The target is the Ig-like C2-type domain of human interleukin-1 receptor type 1.

Target sequence: CKEREEKIILVSSANEIDVRPCPLNPNEHKGTITWYKDDSKTPVSTEQASRIHQHKEKLWFVPAKVEDSGHYYCVVRNSSYCLRIKIS

Starting minibinder: MTLEERFYELAMRVERGEATLEEMVELKALIIRALLRRLRRLRSPRERREAREEAERKIRNMHHLADAIDEPEKRAEGYERVREVRRAYREAAQ

Structure prediction before any mutation:
Amino acid sequence: CKEREEKIILVSSANEIDVRPCPLNPNEHKGTITWYKDDSKTPVSTEQASRIHQHKEKLWFVPAKVEDSGHYYCVVRNSSYCLRIKIS
Amino acid sequence: MTLEERFYELAMRVERGEATLEEMVELKALIIRALLRRLRRLRSPRERREAREEAERKIRNMHHLADAIDEPEKRAEGYERVREVRRAYREAAQ
């Protein structure tokens, strides 16, 4: 994410199941929210069997691990929101 | 249904991927309350510190689970459960 897009630093608990909603205003978007990690052009897996996946527009960690720390962003149409997630 | 029976039912549903977020919040509250009962009995400063840290991590996780609930009324109930657990934590950690 670009520095000015880092609006929230979230601290998640390692070895716990965690889930994050997209902070984008639901009244301002009518499309499907898609999650990405870092600069990847490939969306986060949609397979629920994957330890890290997206499901019903939320980002899931099953469970969260310290190595998952990083930047994640959600996108819908012309909007995006970047989260810096630290897992400890 | 007893609290013990409810605990095992919820744990099974989470393990199978069948639990709702509300049920996951409920399970977390039961786990945290059990941890707080243990904290009250501990006397070693080291063991108490470790238990406090574990409780704080689990309470943070519980709050994150509640944040993800879509229905506003159910989300508000989740936040209330978190507030109750935080109060219990403050009392146990003294």

Every structure and every effect on binding described here comes from computation, not experiment.

What is the verdict on the binder mutation K28D?

Result: Predicted to be highly detrimental. Lys28, in the binder's second helix, forms a salt bridge with target Glu16. Aspartate likely turns that attraction into repulsion, and the candidate has no reliable docked arrangement. The starting design remains the running best.

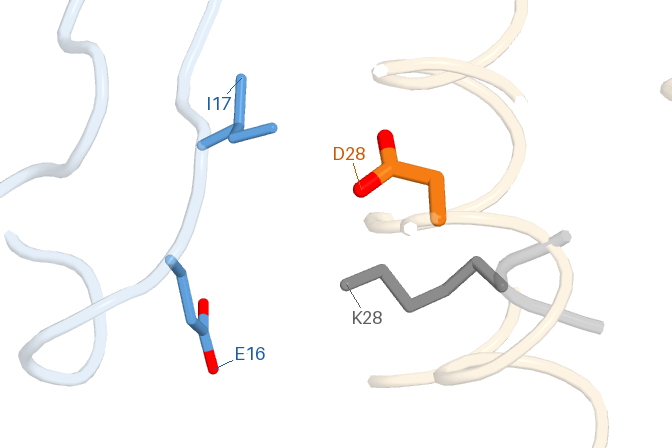
K28D beside target Glu16 and Ile17, with the old side chain gray, the new one orange and target residues blue. Dashes in these pictures mark polar contacts in a single prediction; the text follows the consensus of the predictions, so the two can differ.

Suppose E23Q is introduced. What happens to binding?

Result: Predicted binding increases, and E23Q is carried forward. The mutation removes a negative charge from helix 2, but neither glutamate nor glutamine makes lasting contact with the target, so the contacts do not explain the gain.

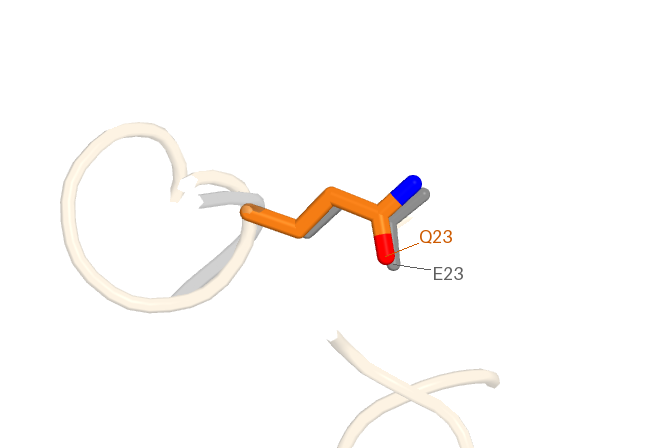
E23Q, with no target residue near enough to draw.

Does R60H affect how the binder holds the target?

Result: It seems to: modelled binding weakens sharply. Binder Arg60, in helix 3, rests against target Val11 and hydrogen-bonds to target Ser13. The shorter histidine probably cannot reach as well, and no convincing complex emerges. Arginine stays.

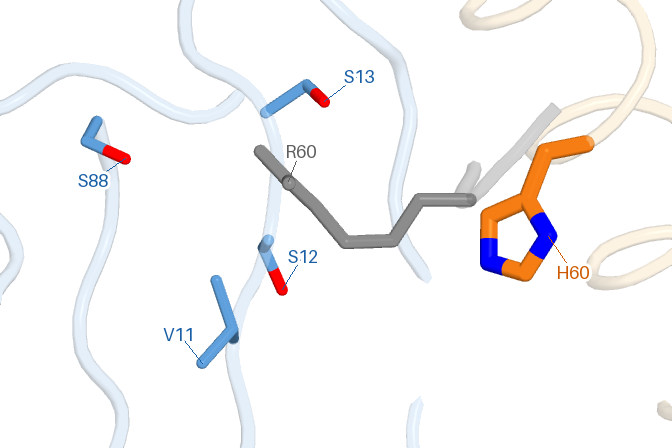
R60H near target Val11, Ser12, Ser13 and Ser88.

Is the R33E+D67N candidate likely to gain or lose affinity?

Result: Likely to lose it, though the prediction is uncertain; neither mutation is kept. Binder position 33, in helix 2, has no stable target contact either way. In helix 3, Asp67 forms a salt bridge with target Arg20, whereas neutral asparagine only grazes target Pro21. Binder His64 also loses contact with target Val11 and Ser12, while binder Leu21 meets target Trp60.

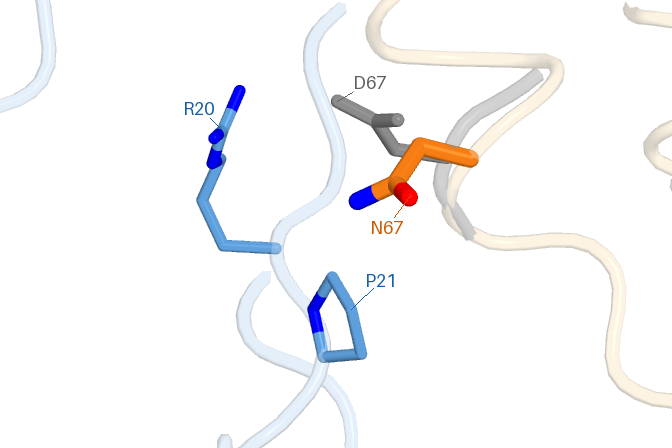
D67N beside target Arg20 and Pro21.

What does K28M+N61H do to the strength of the complex?

Result: It weakens it greatly in the prediction, leaving no dependable pose, and the pair is dropped. Methionine cannot replace binder Lys28's salt bridge to target Glu16. Binder Asn61, in helix 3, lies against that same glutamate and hydrogen-bonds to the backbone of target Ile17, a fit that a histidine ring may disturb. Either mutation could be responsible.

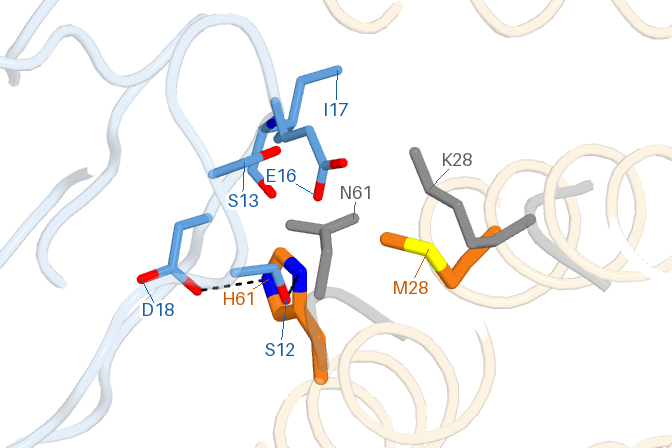
K28M+N61H with target Ser12, Ser13, Glu16, Ile17 and Asp18.

Does D67N alone enhance affinity over the running best?

Result: No, predicted affinity is probably diminished, so aspartate stays. The salt bridge to target Arg20 again gives way to a faint touch on target Pro21. The shifts at binder His64 and Leu21 recur, and binder Met24 leaves target Ile17. Losing this charge may therefore be enough to explain the R33E+D67N result.

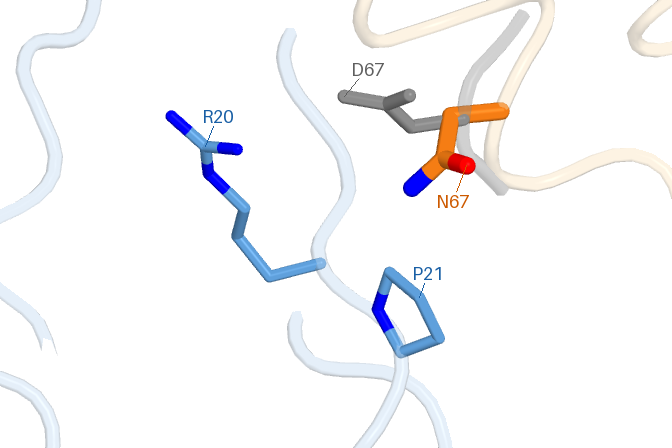
D67N with target Arg20 and Pro21.

What is the verdict on N61Y+H64E?

Result: Strongly detrimental, by computation, and not retained. Binder His64, in helix 3, nestles against target Ser12, Asp18 and Arg20, hydrogen-bonding to the last two and to the backbone of target Val11. Glutamate may be repelled by that aspartate, while tyrosine may be too large for binder Asn61's place. No trustworthy pose remains to show which matters more.

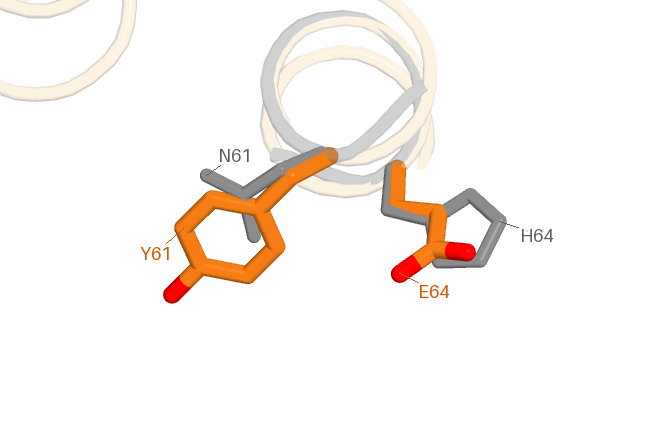
N61Y+H64E, with the old binder laid onto the new pose and no target residue close enough to draw.

If R60H+N61W is introduced, what happens to binding?

Result: Expected binding decreases steeply, the docking becomes uncertain, and both mutations are discarded. Bulky tryptophan may disrupt binder Asn61's fit against target Glu16 and Ile17. However, R60H is already very damaging alone, so this candidate says little about tryptophan itself.

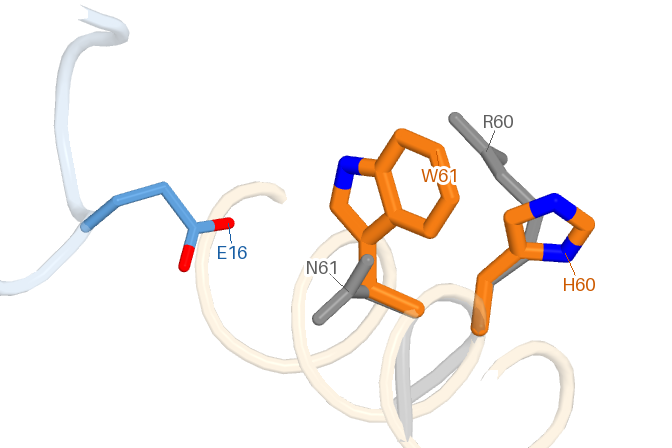
R60H+N61W near target Glu16, with the old binder laid onto the new pose.

Does H64D+A68W affect how the binder engages the target?

Result: Apparently so: predicted binding is far weaker, with no well-defined complex, and the running best stands. Aspartate removes binder His64's ring and would put a like charge near target Asp18. Binder Ala68, in helix 3, tucks against target Val19 and Lys58, where tryptophan may lack room. The two effects cannot be separated.

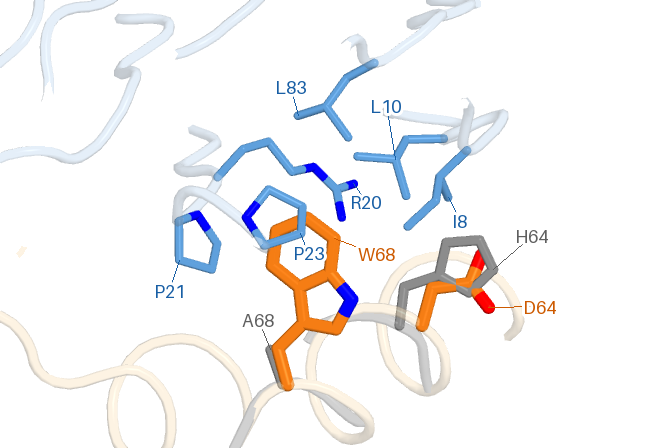
H64D+A68W near target Ile8, Leu10, Arg20, Pro21, Pro23 and Leu83, with the old binder laid onto the new pose.

Would you expect E15L+L30Q to gain or lose affinity?

Result: It is predicted to gain, and both mutations join the running best. Binder Glu15, in helix 1, has no persistent target contact beforehand. Leucine there lies against target Gln48, His53, His55 and Trp60, and its backbone hydrogen-bonds to that Gln48 and His55. More of helix 1 engages too: binder Phe7 and Ala11 meet target Ile17, and binder Val14 meets target Trp60.

This added packing plausibly outweighs the loss of binder Met24's contact with target Ile17 and of hydrogen bonds from binder Arg57 and Arg60 to target Ser13. Binder position 30, in helix 2, stays out of the interface, but neither mutation can claim sole credit.

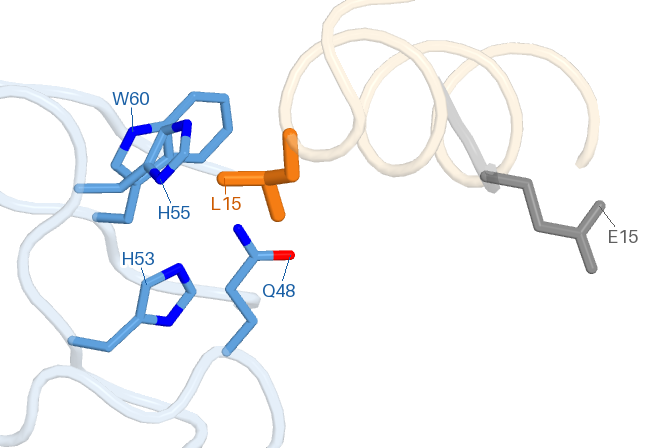
E15L with target Gln48, His53, His55 and Trp60, the old binder laid onto the new pose.

What does Y8A do to the strength of the complex?

Result: Nothing notable is predicted, and tyrosine stays. Binder Tyr8, in helix 1, leans on target Ile17, which alanine scarcely reaches. Binder Phe7 and Leu65 lose packing too, while binder Arg57, Asn61 and His64 gain hydrogen bonds that may compensate. The tyrosine ring appears dispensable.

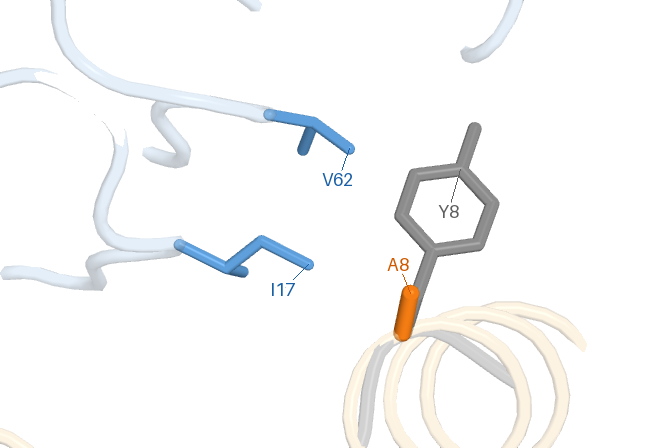
Y8A beside target Ile17 and Val62.

Does L15E+I69V show enhanced affinity over the running best?

Result: No, computed affinity is comparable, and the pair is not adopted. The restored binder Glu15 now sits against target Gln48, His53, His55 and Trp60, with hydrogen bonds to both histidines. Binder loop position 69 has no regular target partner before or after. This partly polar patch seems to accept either glutamate or leucine, so leucine's hydrophobicity alone is unlikely to explain the earlier gain.

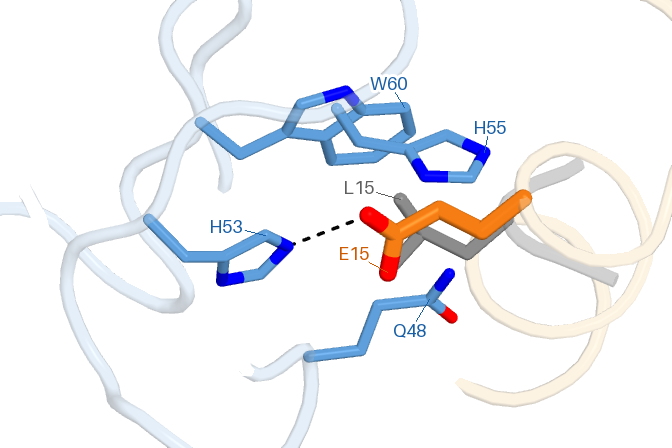
L15E among target Gln48, His53, His55 and Trp60.

What is the verdict on V14T+G78S?

Result: Beneficial in the model, and both are carried forward. Threonine, branched like valine, preserves helix 1's contact with target Trp60. Binder position 78, in helix 4, remains outside the interface. Elsewhere, binder Arg57 and Arg60 regain hydrogen bonds to target Ser13, and Arg60 also bonds to the backbone of target Val11, while binder Leu21 and Leu65 lose some packing. The restored bonds may help, but which mutation brings them is unknown.

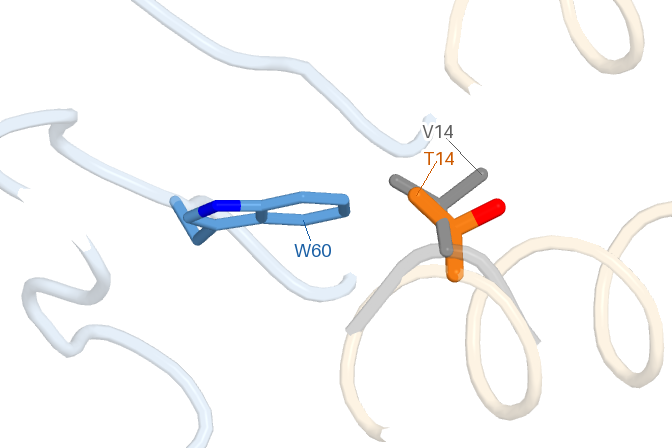
V14T beside target Trp60.

Suppose K58R is introduced. What happens to binding?

Result: Predicted binding stays put, and lysine is retained. Both side chains form a salt bridge from helix 3 to target Glu16, suggesting that charge matters more than shape here. Binder Tyr8 gains contact with target Ile17, while binder Thr14 and Leu15 lose some packing.

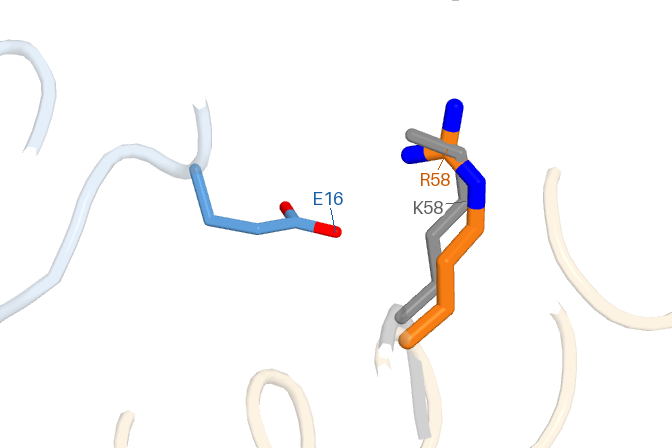
K58R beside target Glu16.

Does R57L+K58N affect binding to the target?

Result: It seems to: modelled binding weakens, and neither mutation is kept. In helix 3, leucine touches target Val11, Ser12 and Ser13 but lacks binder Arg57's backbone hydrogen bond to that last serine. Asparagine at binder position 58 only brushes target Glu16, losing the salt bridge. Binder Arg60 also loses its bond to target Ser13, and binder Asn61 its packing against target Glu16. The missing charge pair is a plausible cause, though it is not isolated.

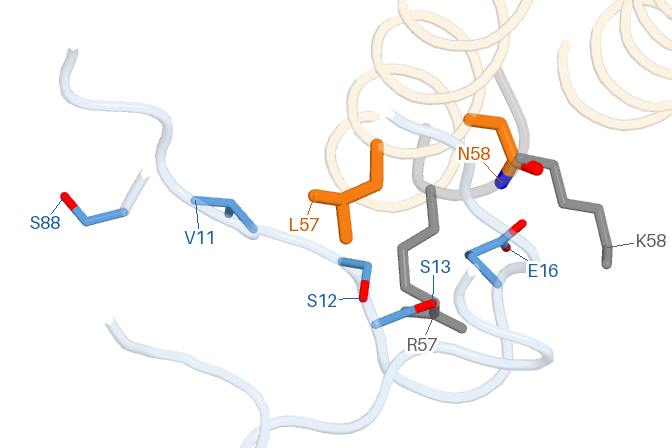
R57L+K58N with target Val11, Ser12, Ser13, Glu16 and Ser88.

The best design overall carries V14T+E15L+E23Q+L30Q+G78S. Its interface is modelled with confidence, and it is predicted to bind far better than the starting design.

Final sequence: MTLEERFYELAMRTLRGEATLEQMVELKAQIIRALLRRLRRLRSPRERREAREEAERKIRNMHHLADAIDEPEKRAESYERVREVRRAYREAAQ

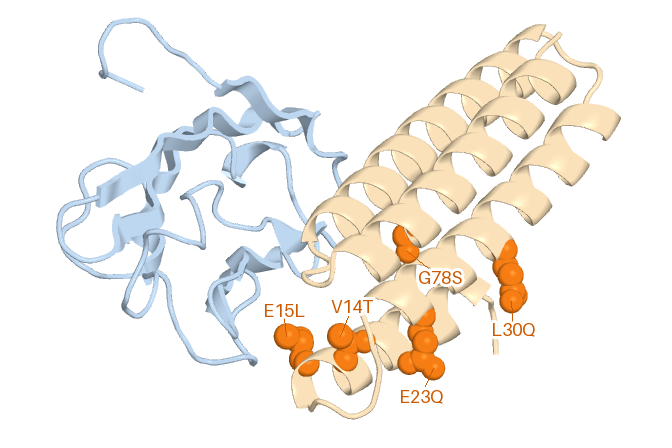
The whole final complex, with the target pale blue, the binder pale orange and side chains that differ from the start as orange spheres.

For this target, the predictions favor complementary charges: positive side chains at binder positions 28 and 58 for target Glu16, and aspartates at binder positions 67 and 70 for target Arg20 and Lys58, although position 70 is untested. They also favor keeping the hydrogen-bonding residues of helix 3, Arg57, Arg60, Asn61 and His64, with small Ala68 nearby. Of those five, only Arg60 is tested alone.

The better models add largely nonpolar packing, with binder Phe7 and Ala11 against target Ile17, and binder Thr14, Leu15, Leu21 and Met24 around target Trp60. Alanine at binder position 8, glutamate at 15 and arginine at 58 appear tolerated. The predictions argue against reversing or neutralizing the salt bridges and against histidine at 60. Less certainly, because these mutations come in pairs, they also disfavor acids at 64 and bulky rings at 61 or 68.